# Tuning an antibody against a pyridoxamine 5'-phosphate oxidase family protein

The target is a pyridoxamine 5'-phosphate oxidase family protein from an Anaerolineales bacterium.

Target sequence: MSTQTIPAKAPARLLQERNIWLATNRPDGRPHLTPIWFIWQEDKIFICMKPDSVKARNLAANNAVALSLEDGSDVVICEGTAEYVAPPWSPALMAAFKAKYNWQIDEDKDYGHVMAITPQKWLSWGPA

Starting Fv (VH and VL, each numbered sequentially): VH: QVQLVQSGAEVRKPGASVKVSCKASGDTFKWSDISWVRQAPGQGLEWMGGIVPANNTTNYAQAFQGRVTITANESTSTAYMELSSLRSEDTAIYYCARMSTYAWGFAYWGAGTLVTVSS VL: DIQMTQSPSTLSASIGDRVTITCRASEGISKYLAWYQQKPGKAPKLLIYKASNLESGAPSRFSGSGSGTDFTLTISSLQPDDFATYYCQQAYSGPLTFGGGTKLEIK

Structure prediction before any mutation:
């Protein structure tokens, strides 16, 4: 159920599913939870957010995260750490956001804060 | 409002080192992307290297590899550029500049630091 | 490293002239080219980003065009404040690189 190796079902679901729930820590320790669009690429989960958002401020103070796909019966949970990704962003990453969400992240003046999440622990259960 | 304040002019002899500072204000320093760009008298702009403080990631122009060290101190919101083994041709104005994530260009510049290398 | 070649190196023009400055990349850089204006004794100032976008506060007489390897900065009607040196810079791939500059002088 808990493993450092990615569960066999996770890669296909991470490529296909459109939303992931992101948990971050506020500076005072209160949890913050929000859905977010994401790209699974290079064994990392990439997210793009507003630079002055609550989640960006939380990640500045504490980069520990937990992430869950939406299905509570067929569960994929990831715990890991987030790192900032400065431009230039890779063409492959930008193409992936464009293909999955029709989103040109380099043209969005409100969203310009990219984080790469390195998974450290996986939790998974339910139907194979 | 992002502002970059650089340390004052420096005079050095050949063979010495110089360390220039660049203090940032306005935006979160941790998420910044700070570069150093020099300009010798009457010459063009030359990118030397840069740092992303959040991951302490540096990148250097090949011409300066081995002589330049770029560092950052998050607690003081200050980036540093140290150039060693100075030569007379290193006499230049040294700028720090911050990348705009939206523009993919240097939207914010310091006023420059004159470094003079003379015997 | 991606090399940026600007031409001309020096340009003499009169107030009211239409001025063009070119920049060529040694390999494709898509739209990721910036233009800077620099006046004597001053830091460079971002003028155009992503080849064709005018930076906030820059005069509307400035425009940029191009994609891939060939780029142009245009001043539609030259004003006294425009006599400066102009630099292009690619932001596509590190290490970042500048063109050699174009000095725009009064005729």
């Amino acid at each position: 159920m808990s493993t450092q190796t990615i569960p066999a079902k996770a890669p296909a679901r991470l490529l296909q599913e459109r939303n992931i729930w992101l948990a971050t820590n506020r500076p005072d320790g209160r949890p913050h939870l929000t859905p977010i669009w994401f790209i699974w690429q290079e064994d990392k989960i990439f997210i793009c957010m507003k630079p002055d958002s609550v989640k960006a401020r939380n990640l500045a103070a504490n980069n520990a995260v937990a992430l869950s796909l939406e299905d509570g019966s067929d569960v994929v949970i990831c715990e890991g750490t987030a790192e900032y990704v400065a431009p230039p962003w890779s063409p492959a990453l930008m193409a992936a956001f464009k293909a999955k969400y029709n989103w040109q992240i380099d043209e969005d003046k409100d969203y310009g804060h990219v984080m790469a999440i390195t998974p450290q622990k996986w939790l998974s259960w339910g139907p194979a | 409002q992002v502002q970059l304040v650089q340390s004052g002019a420096e005079v050095r002899k050949p063979g010495a080192s110089v360390k220039v500072s660049c203090k940032a204000s306005g935006d979160t320093f941790k998420w910044s992307d700070i570069s150093w760009v020099r300009q010798a008298p009457g010459q063009g702009l030359e990118w030397m290297g840069g740092i992303v403080p959040a991951n302490n990631t540096t990148n250097y122009a090949q011409a300066f590899q081995g002589r330049v060290t770029i560092t950052a101190n998050e607690s003081t919101s200050t980036a540093y550029m140290e150039l060693s083994s100075l030569r007379s041709e290193d006499t230049a104005i040294y700028y720090c500049a911050r990348m705009s994530t939206y523009a993919w260009g240097f939207a914010y510049w310091g006023a420059g630091t004159l470094v003079t290398v003379s015997s | 490293d991606i090399q940026m070649t600007q031409s001309p190196s020096t340009l003499s023009a009169s107030i009211g002239d239409r001025v063009t400055i070119t920049c060529r990349a040694s390999e494709g850089i898509s739209k990721y080219l910036a233009w800077y204006q620099q006046k004597p004794g001053k830091a460079p100032k971002l003028l155009i980003y992503k080849a064709s976008n005018l930076e906030s506060g820059a005069p509307s007489r400035f425009s940029g065009s191009g994609s891939g390897t060939d780029f142009t900065l245009t001043i539609s009607s030259l004003q006294p404040d425009d006599f400066a040196t102009y630099y292009c810079q690619q932001a596509y791939s590190g290490p970042l690189t500048f063109g050699g500059g174009t000095k725009l002088e009064i005729k």

Nothing here was measured: all structures and effects on binding are a model's predictions.

## The CDR-H3 tryptophan

Round 1 makes VH W104S, replacing a tryptophan that rests against target P87, P88, W89, M94 and D106. The mutation is expected to reduce affinity sharply, and the model can no longer place the antibody with confidence. Serine is probably far too small and polar to cover this largely hydrophobic patch.

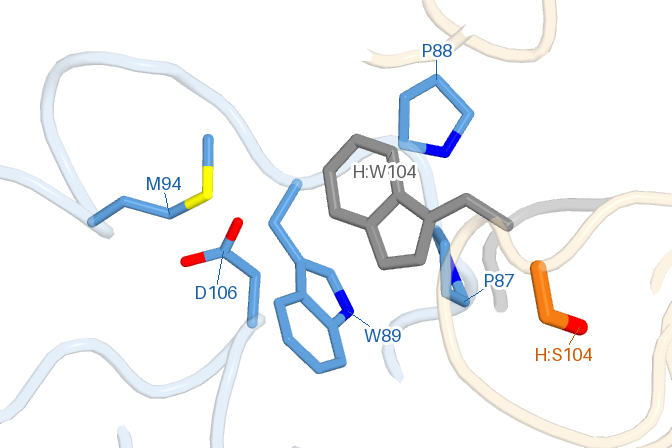
VH W104S, overlaid on the parent's pose near target P87, P88, W89, M94 and D106, with the old side chain gray, the new one orange and target residues blue. Here and below, any dashes link polar atoms that lie close in one sampled model; some don't hold up in repeat predictions, and the text doesn't count them.

## Edge positions in CDR-L3 and CDR-H1

Round 2 tries VL G94Q, where the glycine only grazes target P88. The variant comes out ahead in the prediction and becomes the parent. Glutamine also just brushes P88, so the contacts leave the gain unexplained, though replacing a flexible glycine may steady the loop.

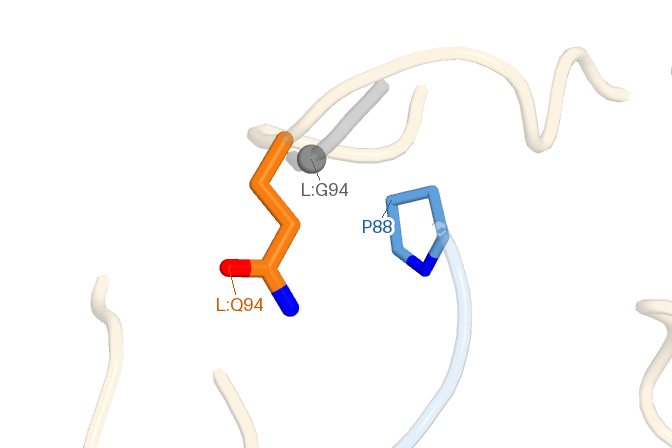
VL G94Q beside target P88.

In round 3, VH K30R replaces a lysine that lies against target A60 and hydrogen-bonds to its backbone. Predicted affinity hardly moves, and the parent stays. Arginine keeps the contact without the hydrogen bond, while VL Q94 settles closer to target P88. That bond appears dispensable.

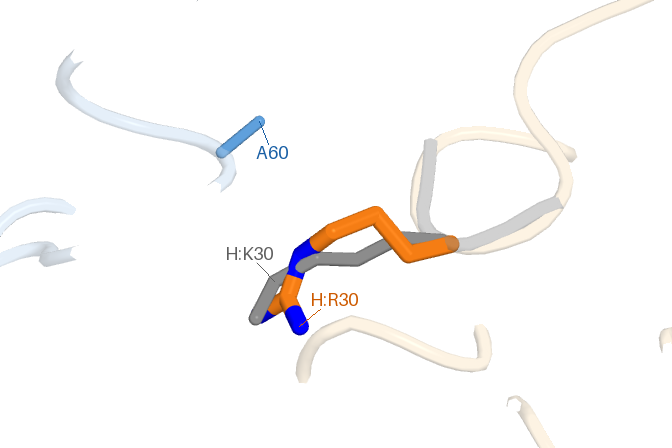
VH K30R beside target A60.

## Around target Y84 and P87

Round 4 combines VH N55L + VH T101H. In the parent, VH N55 hydrogen-bonds to the backbone of target Y84, while VH T101 hydrogen-bonds to Y84 and touches target P87 and W89. The modelled interaction gets much weaker, and no reliable pose emerges. Both mutations remove a small polar side chain near target Y84, but this round cannot separate their effects.

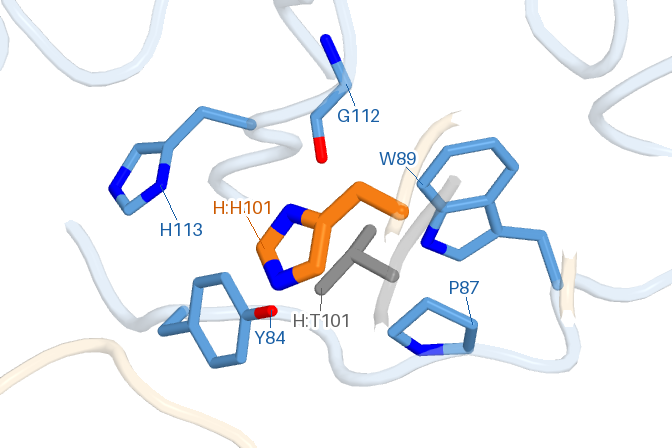
VH T101H with target Y84, P87, W89, G112 and H113.

Round 5 takes VH T101H alone, changing the threonine next to target Y84, P87 and W89. It comes out behind in the prediction. Histidine keeps P87 and reaches target G112, but loses W89 and the bond to Y84. The ring is probably too bulky to sit where threonine does.

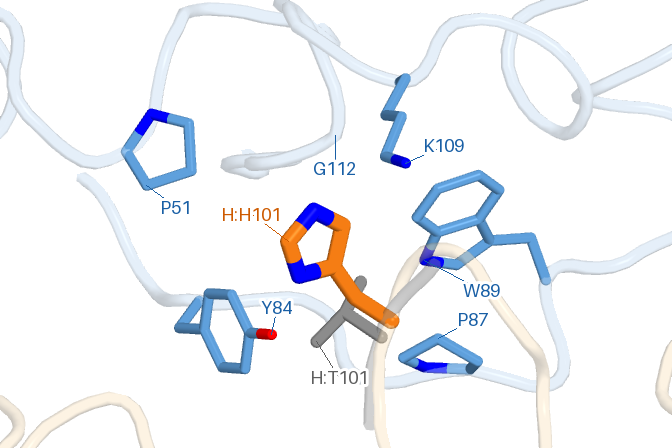
VH T101H among target Y84, P87, W89 and G112.

## CDR-L2 and the acidic patch

VL K50H, in round 6, changes a lysine that hydrogen-bonds to the backbone of target D106. The mutation is computed to be about neutral and is not kept. Histidine makes the same bond, suggesting that a hydrogen-bond donor matters more here than a full positive charge.

Elsewhere, VH T101 gains a hydrogen bond to the backbone of target G112, and VL N53 gains one to target E107. These may offset the contacts lost between VH Y102 and target E107, VL Y32 and target M94, and VL Y92 and target P91.

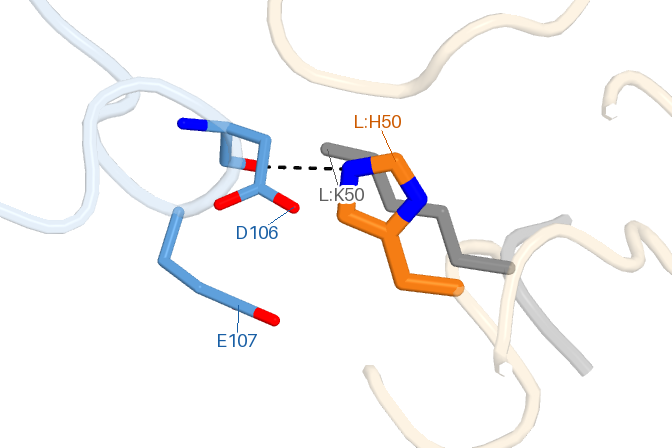
VL K50H with target D106 and E107.

## CDR-H3 together with CDR-L3

Round 7 tests VH T101H + VL Y92H. The threonine contacts target Y84, P87 and W89, and the tyrosine leans on target P91. The pair is computed to be unfavorable. VH H101 again sits against target P87 and G112, while VL H92 only skims target P88 and P91. The setback resembles that of VH T101H alone, so the light-chain mutation offers no evident rescue.

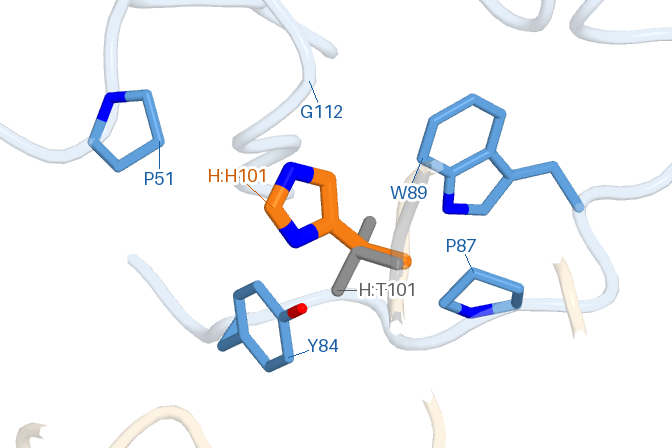
VH T101H near target Y84, P87, W89 and G112.

Round 8 makes VH T101H + VL A91S, changing the same threonine and an alanine in faint contact with target P88. This variant falls far behind in the prediction. VL S91 still grazes P88, but VH H101 now touches only target G112, having lost even P87. The drop exceeds that of round 5, so the added hydroxyl may disturb how the loops fit together, at least alongside histidine.

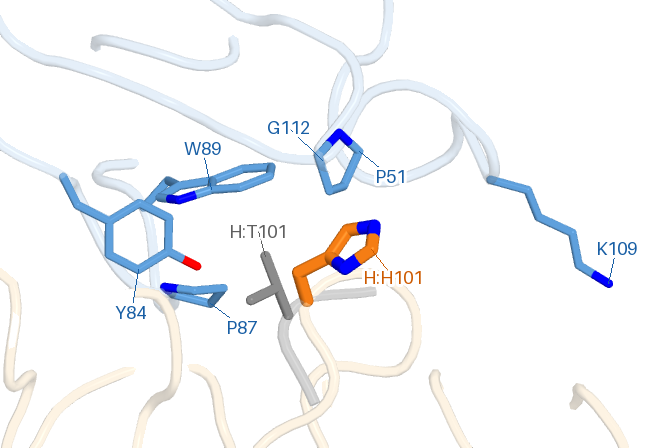
VH T101H with target P51, Y84, P87, W89 and G112.

## The base of CDR-H3 and the Y84 to W89 stretch

Round 9 introduces VH F106L at a position with no consistent target contact. It is expected to enhance affinity, and this design becomes the parent. Leucine does not reach the target either, but VH A54 now meets target Y84. A smaller hydrophobic residue at the loop's base may let the binding loops settle differently.

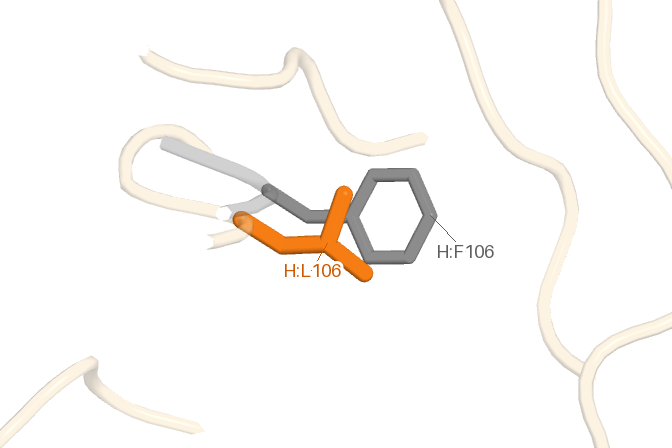
VH F106L, with no target residue close enough to draw.

Round 10 applies VH T101H to the new parent, where the threonine touches target P87 and W89 without a hydrogen bond to Y84. The modelled interaction weakens greatly, and histidine retains only P87. Since this parent has no such bond to lose, poor fit and the loss of W89 better explain histidine's repeated cost.

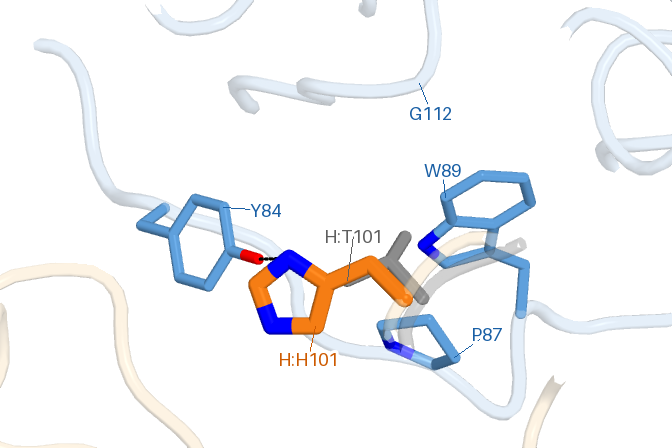
VH T101H with target Y84, P87, W89 and G112.

Round 11 isolates VH N55L, replacing the asparagine that bonds to the backbone of target Y84. A large loss of affinity is predicted, and the pose becomes uncertain. Leucine is similar in size, but its side chain cannot form hydrogen bonds, so the polar amide is probably what matters.

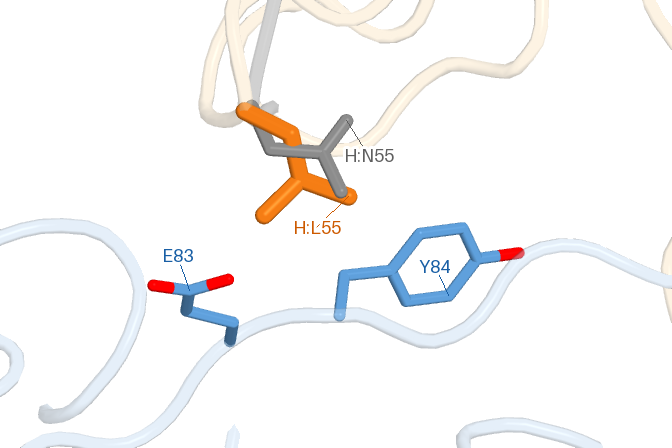
VH N55L beside target E83 and Y84.

Round 12 makes VH M99I, at a methionine that has no lasting contact with the target. The prediction is essentially level, and the parent is retained. Isoleucine also stays clear of the target, and VH A54 loses its contact with target Y84. That contact alone therefore seems unlikely to explain the gain in round 9.

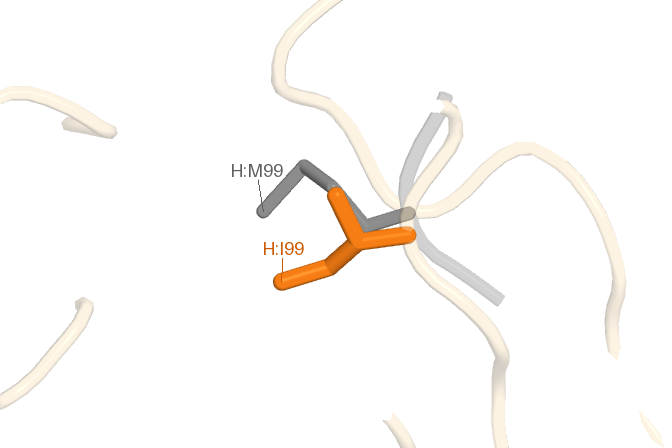
VH M99I, with no target residue near enough to show.

In round 13, VH W104Y puts a different aromatic in place of the tryptophan spanning target P87, P88, W89, M94 and D106. The swap is computed to be highly unfavorable, leaving no trustworthy pose. Together with the serine result, this suggests that the patch needs the breadth and shape of tryptophan's fused rings.

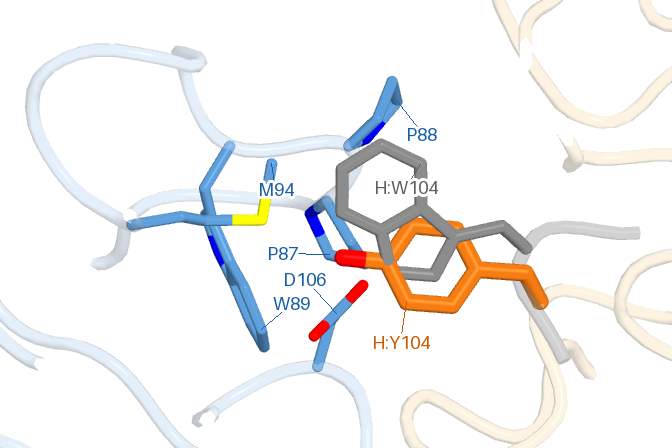
VH W104Y with target P87, P88, W89, M94 and D106.

Round 14 brings VH N55L + VH T101H to the current parent, changing the residues that meet the target's Y84 backbone and its P87 and W89. The pair comes out far behind in the prediction, again without a dependable pose. Each mutation is costly alone on this parent, and neither appears to compensate for the other.

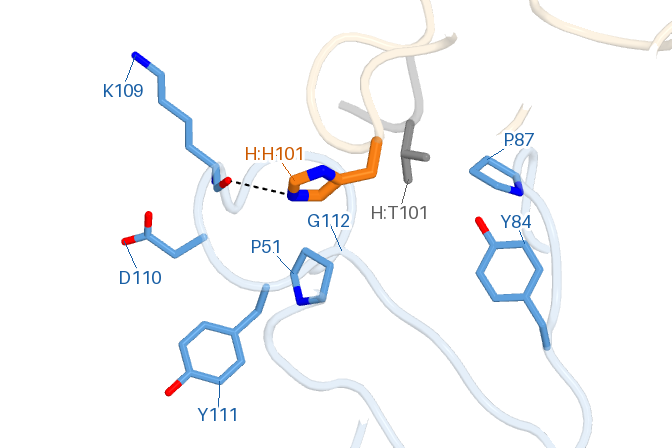
VH T101H near target Y84, P87, K109 and G112.

## CDR-H2 together with CDR-L3

Round 15 tries VH V52T + VL A91G. The valine nestles against target Y84 and A86, and the alanine lightly touches target P88. The modelled interaction becomes far weaker. VH T52 keeps Y84 but loses A86, while VL G91 remains in marginal contact with P88. A hydroxyl may suit this nonpolar spot poorly, or glycine may loosen CDR-L3; neither mutation is tested alone.

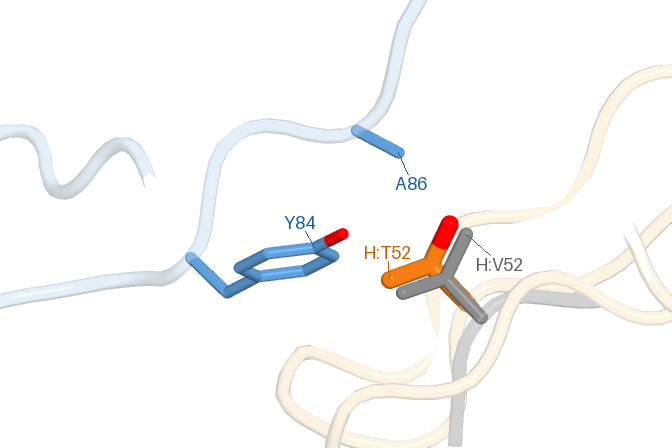
VH V52T beside target Y84 and A86.

Round 16 replaces prolines in both chains with VH P53V + VL P95I, at positions lacking regular target contact. The combination is computed to be favorable and becomes the parent. The new residues also stay off the target, but VL Q94 now rests against target P88, while VL Y92 leaves target P91. Freeing the backbone from proline's constraint may let the loops adjust, though the credit cannot be assigned to either mutation.

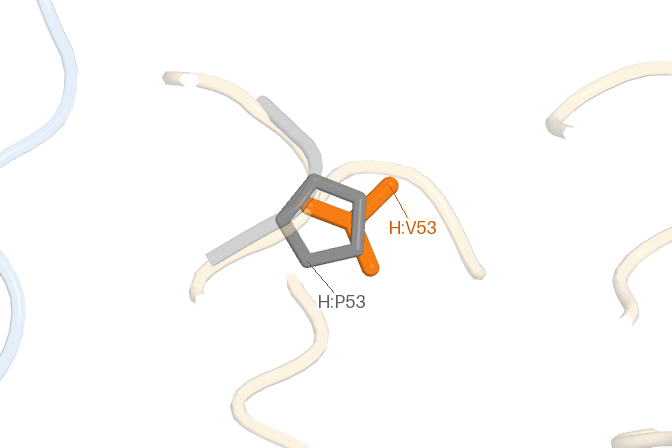
VH P53V, with no target residue within drawing range.

## The rim of CDR-H1

Round 17 makes VH T28I, where the threonine makes no stable contact with the target. It is expected to reduce affinity and is dropped. Isoleucine reaches target R57, but VL Y32 loses its contact with target M94. A greasy side chain beside a charged arginine may bring too little to make up for that shift.

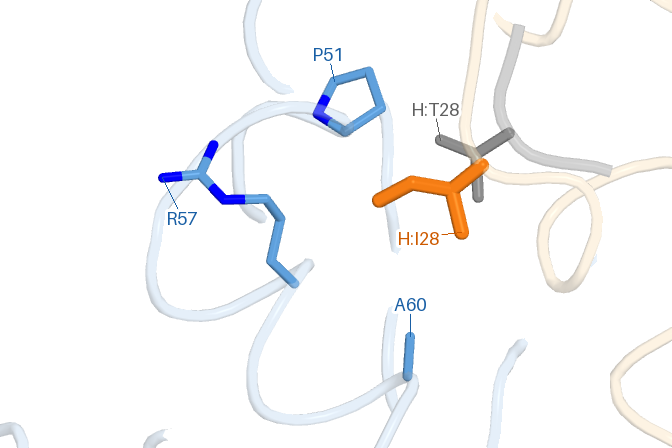
VH T28I with target P51, R57 and A60.

## What this target wants

The best design is the one from round 16, carrying VH P53V + VH F106L + VL G94Q + VL P95I. It comes out far ahead of the start in the prediction, with a confidently modelled interface.

Final sequence: VH: QVQLVQSGAEVRKPGASVKVSCKASGDTFKWSDISWVRQAPGQGLEWMGGIVVANNTTNYAQAFQGRVTITANESTSTAYMELSSLRSEDTAIYYCARMSTYAWGLAYWGAGTLVTVSS VL: DIQMTQSPSTLSASIGDRVTITCRASEGISKYLAWYQQKPGKAPKLLIYKASNLESGAPSRFSGSGSGTDFTLTISSLQPDDFATYYCQQAYSQILTFGGGTKLEIK

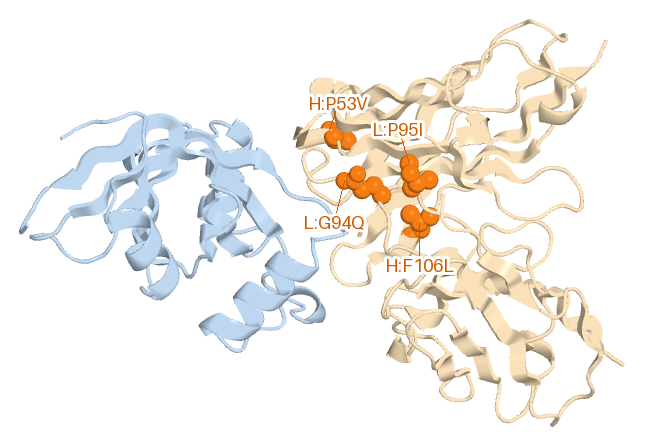
The final complex, with the target pale blue, the antibody pale orange and side chains that differ from the start as orange spheres.

The predictions favor tryptophan at VH 104 over the hydrophobic patch around target P87, W89 and M94, a compact threonine at VH 101 beside P87 and W89, and asparagine at VH 55 to bond with the target's Y84 backbone. Nonpolar VH V52 and A54 also cover Y84.

Other contacts are never mutated here, so their importance is inferred from the structure. VH W31 spans target L59, A60, Y84, H113 and M115, and VH Y102 lies along target E107, D108 and K109. VL K31 forms salt bridges with target D106 and E107, while VL Y32 hydrogen-bonds to D106 and touches target M94.

Some positions look tolerant: lysine or arginine at VH 30, methionine or isoleucine at VH 99, and lysine or histidine at VL 50. The predicted gains come from positions at the fringe of the interface or behind it, with glutamine at VL 94, leucine at VH 106, and the paired proline replacements.

The predictions argue against shrinking VH W104, putting histidine at VH 101, or making VH 55 or VH 28 hydrophobic. With less certainty, they also favor leaving VH V52 and VL A91 alone, since these are changed only in pairs that fare poorly.